Student: The target is a DUF4166 domain-containing protein.

Target sequence: MANMYERLLGDSYKKLHPKLQKRYEITEENSFIGEGKMDEIYGGSFFVKLILKIASRFRMFFSERGKKVPFVIHNTAGLDKDGIEIVRWNRTFYFHDKERYFNAVMQLDEENNEIVDYFGEPHLLVSTLNFHIDELGAMHISSKKQWFYMFGRKIPLPKLLYGEAKIVESYDEELQCFRIHVQVRNPLIGSLFSYKGTFVERK

Starting binder: SIFLFMAALAQAREFTARSGGDPDKFVELHKAEKDETAKEHLRYFFKLAIDASKGDDPELSAEARAVYRRMFGNQ

Computed backbone of the complex, before any changes:
């Protein structure tokens, strides 16, 4: 059976770099674990860090910043309690004396042909995501609409309160590793948080 | 309450934008603010942030407490 991202992208999936095609092949039989370091985790003012510290209690954002931060990403597929296919994105950042998380669950909305991304534990934010592949075979993921999520319901979120995410993942042929750059911004206050770095598949 | 939580985050984001992220300007804006409901939303925001950082990020907690005292005293 085709993986969630192949079903979303159709023929365009073949435009991904071959290493990314394999990396995104997440099914109940095939998970992905990546290990590496974020060269830099940056962005956000003092007040943004306060907002993000509150959010870190739900494992979706964090306020810590740094360089050469060890990182693990774990993608698994499964079913939710209603039998709907999900792909988990569990990201762990290892700061000197503590762990921080940036966790989400993706579902394919087949009716609208888009991925819905549920952030946090418990889920507090829901976004629809746009996926596209550039000329070099890199994956680009960006958030579109966002809602606050509570008790199984989407509550309208004014656009001025959005955490707008932009993610680029590529494969570096020279270094033989994956590259990732994540930027989260708000229309009013600019950068909330960003990170960039590399990882390789753990076997 | 979820509505108070959302209102507090919204108020903090709005004041953050107006202050350009500068704590001194943030305090100045709060001092000039006539809407008591907005002020109470900011108080709740700081209490949430201080609680979340207590024992976990002492420097952030201390800085948040310092700004809180400038805005609300020892309340």
């Amino acid at each position: 059976m085709a993986n969630m991202y192949e079903r979303l992208l159709g023929d365009s999936y073949k435009k991904l770099h071959p290493k990314l095609q394999k990396r995104y092949e997440i099914t109940e039989e095939n998970s992905f674990i990546g290990e590496g370091k974020m060269d830099e985790i940056y962005g956000g003012s003092f007040f943004v860090k306060l907002i993000l510290k509150i959010a870190s209690r739900f494992r979706m954002f964090f306020s810590e910043r740094g360089k050469k931060v060890p990182f693990v990403i774990h993608n698994t597929a499964g079913l939710d309690k209603d039998g709907i296919e999900i792909v988990r994105w569990n990201r762990t950042f290892y700061f000197h004396d503590k762990e921080r998380y940036f966790n989400a669950v993706m579902q394919l909305d087949e009716e609208n042909n888009e991925i819905v991304d549920y952030f946090g534990e418990p889920h507090l934010l829901v976004s629809t995501l746009n996926f596209h592949i550039d000329e070099l075979g890199a994956m680009h993921i960006s958030s579109k609409k966002q809602w606050f999520y509570m008790f199984g319901r989407k509550i309208p979120l004014p656009k001025l309160l959005y955490g707008e995410a932009k993610i680029v993942e590529s494969y570096d042929e020279e270094l033989q590793c994956f590259r990732i750059h994540v930027q989260v911004r708000n229309p009013l206050i600019g950068s909330l948080f960003s990170y960039k770095g590399t990882f390789v598949e753990r076997k | 309450s979820i509505f108070l939580f959302m209102a507090a985050l919204a108020q903090a984001r709005e004041f953050t934008a107006r202050s350009g992220g500068d704590p001194d300007k943030f305090v100045e804006l709060h001092k000039a603010e006539k809407d008591e409901t907005a002020k109470e939303h900011l108080r709740y925001f700081f209490k949430l942030a201080i609680d979340a950082s207590k024992g976990d990020d002492p420097e952030l907690s201390a800085e948040a407490r310092a700004v809180y005292r400038r805005m609300f005293g020892n309340q």

All structures and binding outcomes here are computed predictions, not measurements. What happens in the first trial, E14I?

Tutor: It gives a better predicted binder. Glu14, in the binder's first helix, has no stable contact with the target, whereas isoleucine rests against the target's Leu188. Pairing two nonpolar side chains probably helps. Nearby, the binder's Met6 takes over from Ala10 in touching target Leu161. E14I is carried forward.

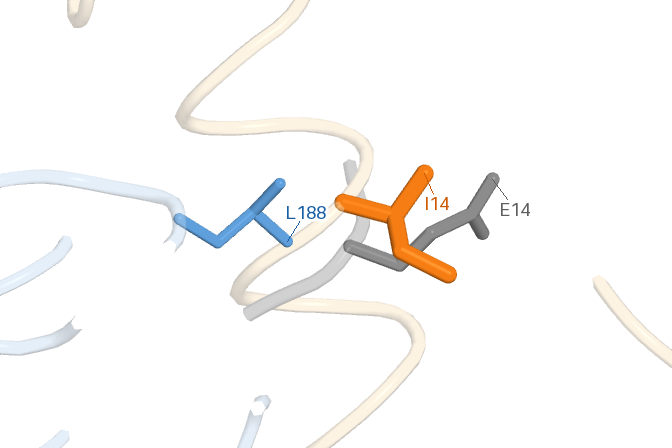
E14I beside target Leu188, with the old side chain in gray, the new one in orange and the target's residues in blue. Here and below, any dashes link polar atoms that lie close in one sampled model; the text goes by what most predictions agree on, which may be fewer bonds.

Student: What about D51N, in the third helix?

Tutor: Predicted binding is about level with the best design so far. Asp51 only grazes the target's Arg57. Asparagine gains a backbone hydrogen bond to it, while binder Met6 loses target Leu161. The two changes may offset each other, and Asp51 stays.

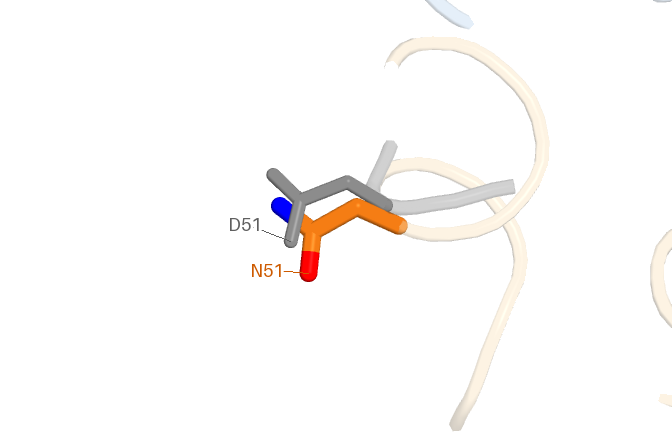
A close-up of D51N, with no target residue near enough to be drawn.

Student: How does R13I fare, back in the first helix?

Tutor: It comes out far ahead in the prediction. Arg13 lies against the target's Leu161 and Ile189 and hydrogen-bonds to the backbone of its Leu160. Isoleucine gives up that bond, keeps both nonpolar partners and adds target Leu188, while binder Leu9 now reaches target Ile51. This hydrophobic patch seems to suit a nonpolar side chain much better than a charge, which is costly to shield from water. R13I joins E14I.

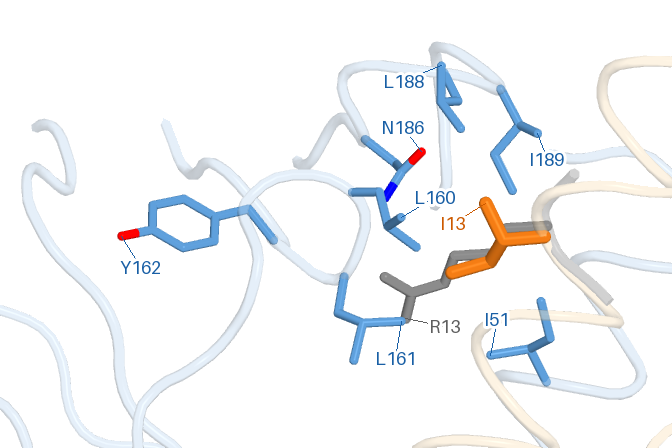
R13I among target residues including Leu160, Leu161, Leu188 and Ile189.

Student: What does G21F do in the loop after that helix?

Tutor: It leaves the prediction essentially unchanged. Gly21 skims the target's Ser45 and Phe47, and the new ring settles against its Ser45 and Ile189, but the binder's Phe46 loses contact with target Phe47. One contact may simply be traded for another, so the glycine remains.

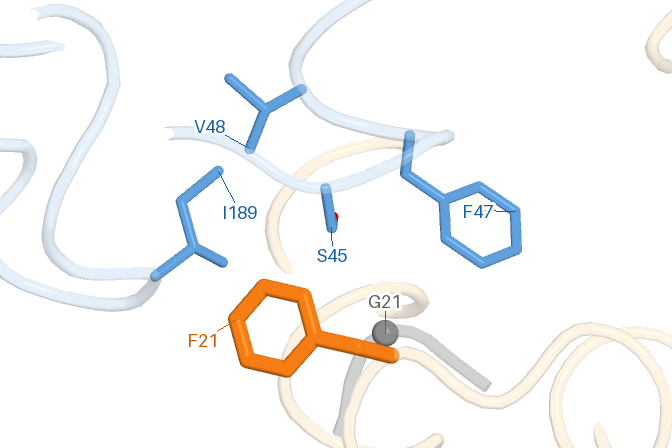
G21F with target Ser45, Phe47, Val48 and Ile189.

Student: And L60A, in the fourth helix?

Tutor: That is a poorer predicted binder. Leu60 sits against Phe46, Lys49, Leu50 and Lys53 of a target helix, and alanine holds none of them. The binder's Ser53 also loses target Lys53, although binder Asp57 gains a salt bridge to that lysine. The new charge pair apparently cannot replace the surface that leucine covers. Leu60 is retained.

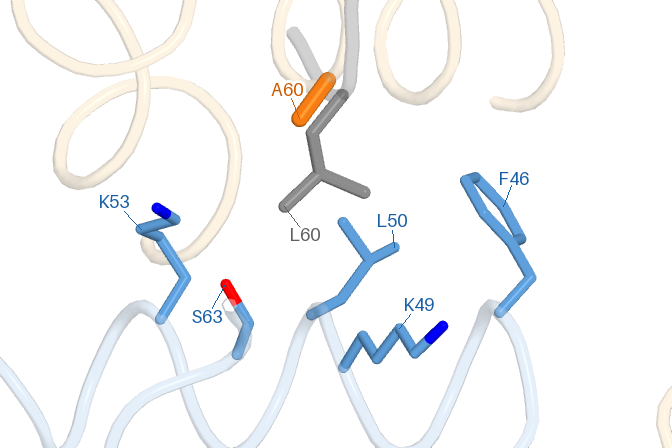
L60A facing target Phe46, Lys49, Leu50, Lys53 and Ser63.

Student: What comes of F26I, in the second helix?

Tutor: It falls behind in the prediction and is dropped. Both side chains touch the target's Phe47, and the mutant even adds contacts, from binder Ile13 to target Leu160 and from binder Val67 to target Phe47. The contacts alone don't explain the loss. Perhaps an aromatic ring fits against Phe47 better than a smaller, branched side chain does.

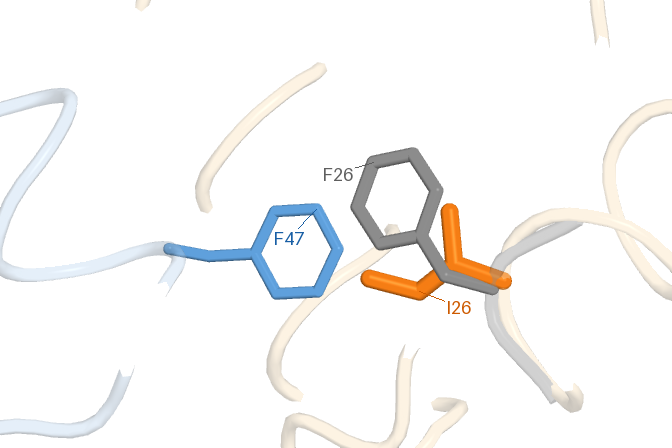
F26I next to target Phe47.

Student: How about V67L, in the fourth helix?

Tutor: Predicted binding holds about steady. Val67 meets the target's Phe46, and the longer leucine reaches its Phe47 as well. Either nonpolar residue appears to serve beside these rings, and Val67 stays.

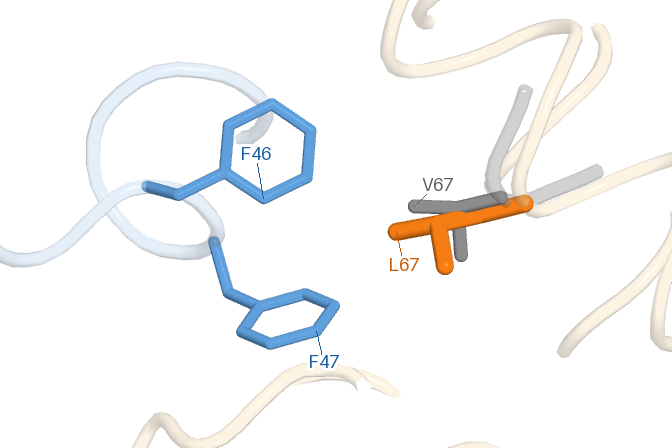
V67L alongside target Phe46 and Phe47.

Student: What happens with D22N+L48F?

Tutor: The pair makes no real difference to the prediction. Binder position 22, in a loop, only brushes target Phe47 as either aspartate or asparagine. Position 48, in the third helix, leans on target Ile54 as either leucine or phenylalanine. Neither mutation finds a new partner, and neither is kept.

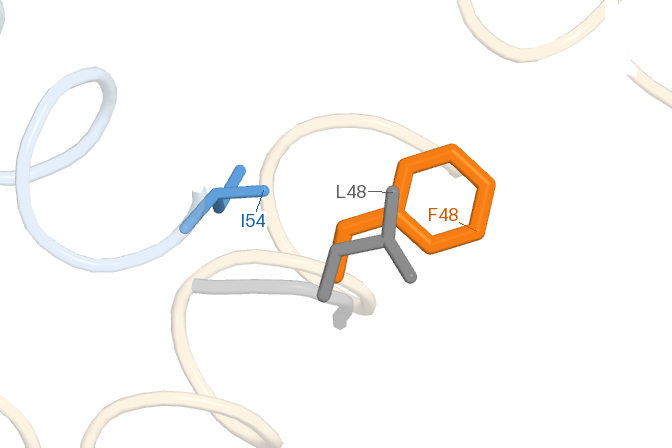
The L48F mutation beside target Ile54.

Student: And I2V, at the start of the first helix?

Tutor: It roughly ties with the best design so far in the prediction. Ile2 contacts the target's Met150 and Ile155, and valine touches both of these plus Phe148. This strand surface seems to tolerate a slightly smaller hydrophobic residue. The design keeps Ile2.

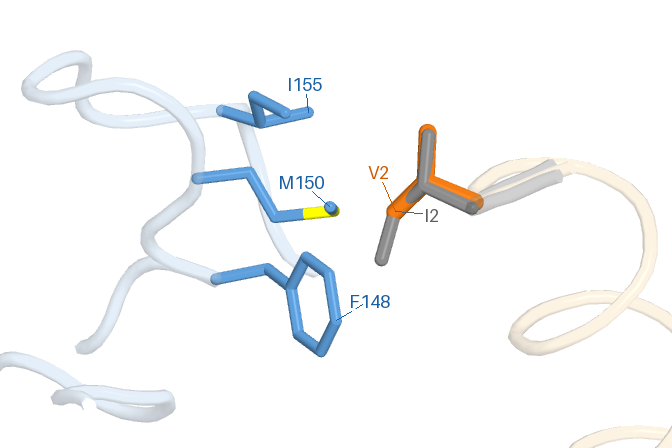
I2V with target Phe148, Met150 and Ile155.

Student: What is the outcome for A17E+F45N?

Tutor: It is a far poorer predicted binder. Beforehand, Ala17 in the first helix touches target Leu188, and Phe45 in the third lies across target Leu50, Ile51 and Ile54. The mutant cannot be placed reliably on the target, so its contacts are unknown. Putting a charge beside a leucine could hurt, as could replacing a large ring with a small polar group, but this trial cannot separate the two. Both are discarded.

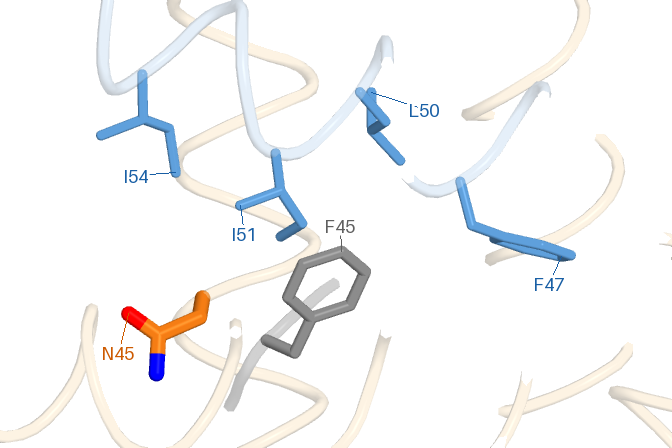
The F45N mutation with target Phe47, Leu50, Ile51 and Ile54.

Student: Where does A10Y+E63N land?

Tutor: The prediction is about the same. In the first helix, Tyr10 makes only glancing contact with target Leu160 and Leu161, just as alanine does. In the fourth, Asn63 touches target Phe46, just as glutamate does. Binder Met6 loses target Phe148, with no evident net effect. Neither mutation is adopted.

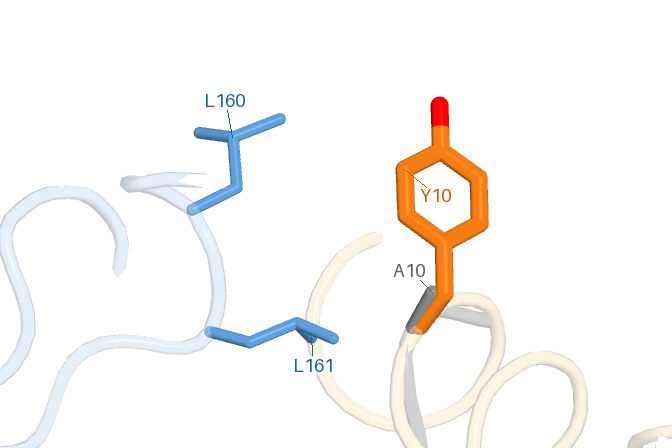
The A10Y mutation near target Leu160 and Leu161.

Student: What about F46R, in the binder's third helix?

Tutor: It is predicted to diminish binding sharply. The binder's Phe46 nestles against the target's Phe47 and Leu50, whereas arginine finds no lasting partner. Binder Leu9 also loses target Ile51, and binder Ala49 loses target Ile54. New contacts from binder Ala12 to target Ile51 and binder Val67 to target Phe47 do not compensate. A charged group is probably a poor substitute for a ring on this oily surface, and the phenylalanine stays.

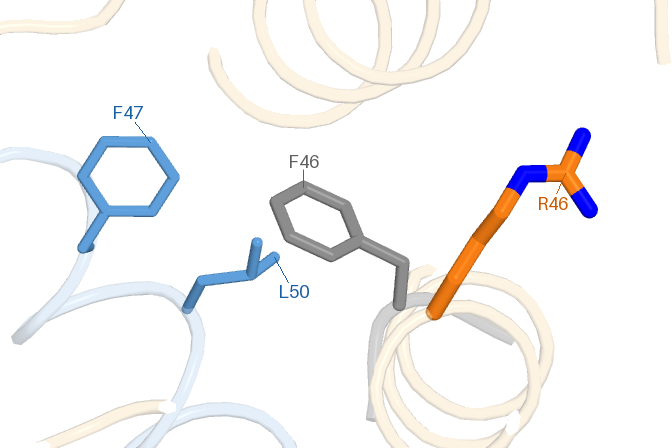
F46R opposite target Phe47 and Leu50.

Student: What does A38V do in the same helix?

Tutor: Predicted binding hardly moves. Neither alanine nor valine has a consistent contact with the target here, which likely explains why the extra bulk matters so little. Ala38 remains.

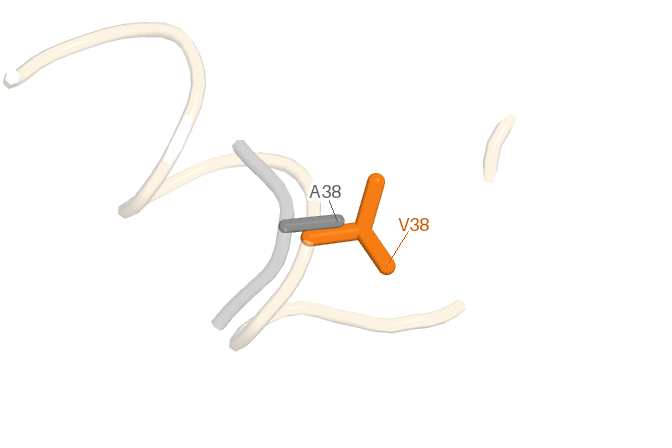
A close-up of A38V, with no target residue within drawing range.

Student: How does A12L+P58E turn out?

Tutor: Together they are predicted to boost binding. Ala12, in the first helix, has no stable target contact, but leucine reaches the target's Phe47 and Ile51. Position 58, in the fourth helix, has no regular partner on the target before or after, and binder Ala64 loses target Leu50. The added nonpolar contact is a plausible cause, though an indirect effect of Glu58 is also possible, since neither mutation is tried alone. Both are carried forward.

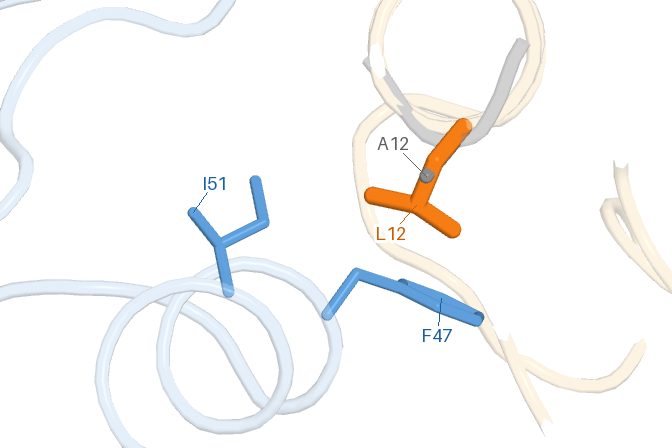
The A12L mutation against target Phe47 and Ile51.

Student: What happens with I13K?

Tutor: It comes out far behind in the prediction. Ile13 touches the target's Leu161, Leu188 and Ile189. Lysine loses Leu188, keeps the other two, adds target Ile51 and Asn186, and hydrogen-bonds to the Leu161 backbone. Like the original arginine, it makes a backbone bond yet does much worse than isoleucine. That suggests a positive charge in this patch costs more than the extra contacts return. Ile13 stays.

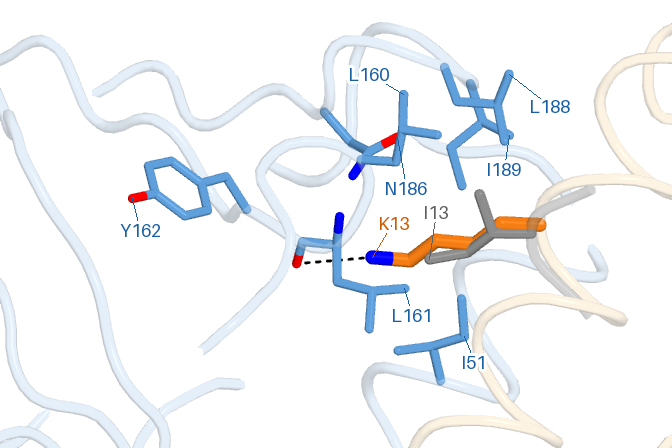
I13K amid target residues including Ile51, Leu161, Asn186, Leu188 and Ile189.

Student: And P23W, in the second helix?

Tutor: The result is a poorer predicted binder. Pro23 rests on the target's Phe47, and tryptophan touches both that ring and target Phe46, so lost contact is not the explanation. Proline often suits the start of a helix, and the bulky tryptophan may fit awkwardly, but both ideas are conjecture. Pro23 is kept.

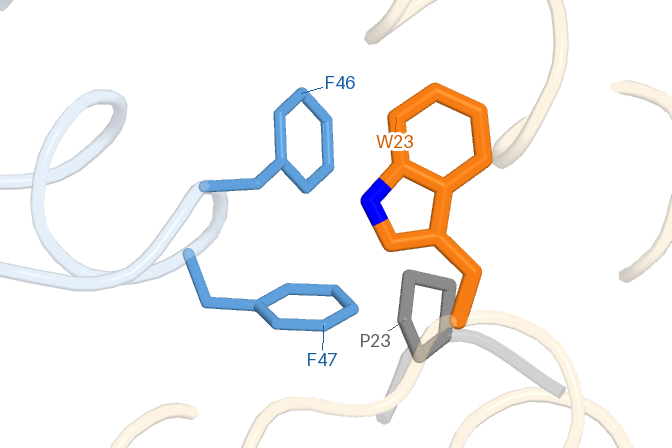
P23W beside target Phe46 and Phe47.

Student: Which design is best overall?

Tutor: The one carrying A12L+R13I+E14I+P58E. It is a far better predicted binder than the starting design, and its interface is modelled with confidence.

Its sequence is: SIFLFMAALAQLIIFTARSGGDPDKFVELHKAEKDETAKEHLRYFFKLAIDASKGDDEELSAEARAVYRRMFGNQ

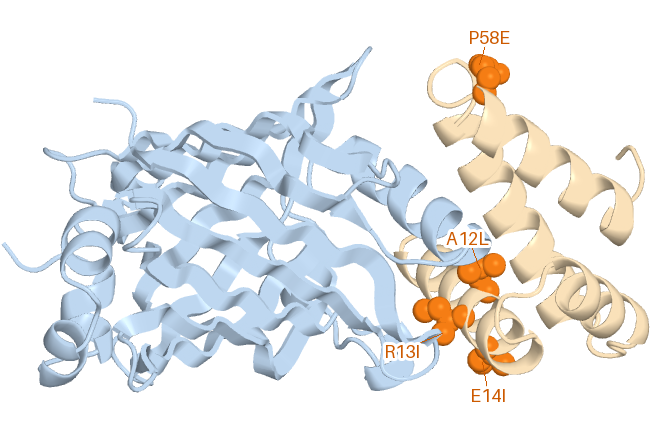
The whole final complex, with the target in pale blue, the binder in pale orange and the side chains changed by A12L+R13I+E14I+P58E as orange spheres.

Student: So what does this target want from a binder?

Tutor: The predictions favor nonpolar side chains over two neighboring target surfaces. One is the patch of Leu161, Leu188 and Ile189, where binder position 13 does far better as isoleucine than as arginine or lysine. Isoleucine is also favored over glutamate at binder position 14, although its contact with Leu188 does not persist in the final model.

The other is the target helix bearing Phe46, Phe47, Leu50, Ile51 and Ile54. Against it, the predictions favor phenylalanine at binder positions 26 and 46, leucine at 60 and proline at 23. The binder's Phe45 and Leu12 cover this helix too, though the evidence for each comes from paired mutations.

Around these surfaces, the binder's Ile2, Phe5 and Met6 meet the target strand at Phe148, and binder Asp56 forms salt bridges with target Lys53 and Arg100, whose value no trial tests. The substitutions tried at binder positions 2, 21, 38, 51 and 67 change little. The predictions argue against putting charges on the hydrophobic surfaces, shrinking the large side chains that cover them at positions 26 and 60, or assuming that an extra contact or hydrogen bond must improve a design.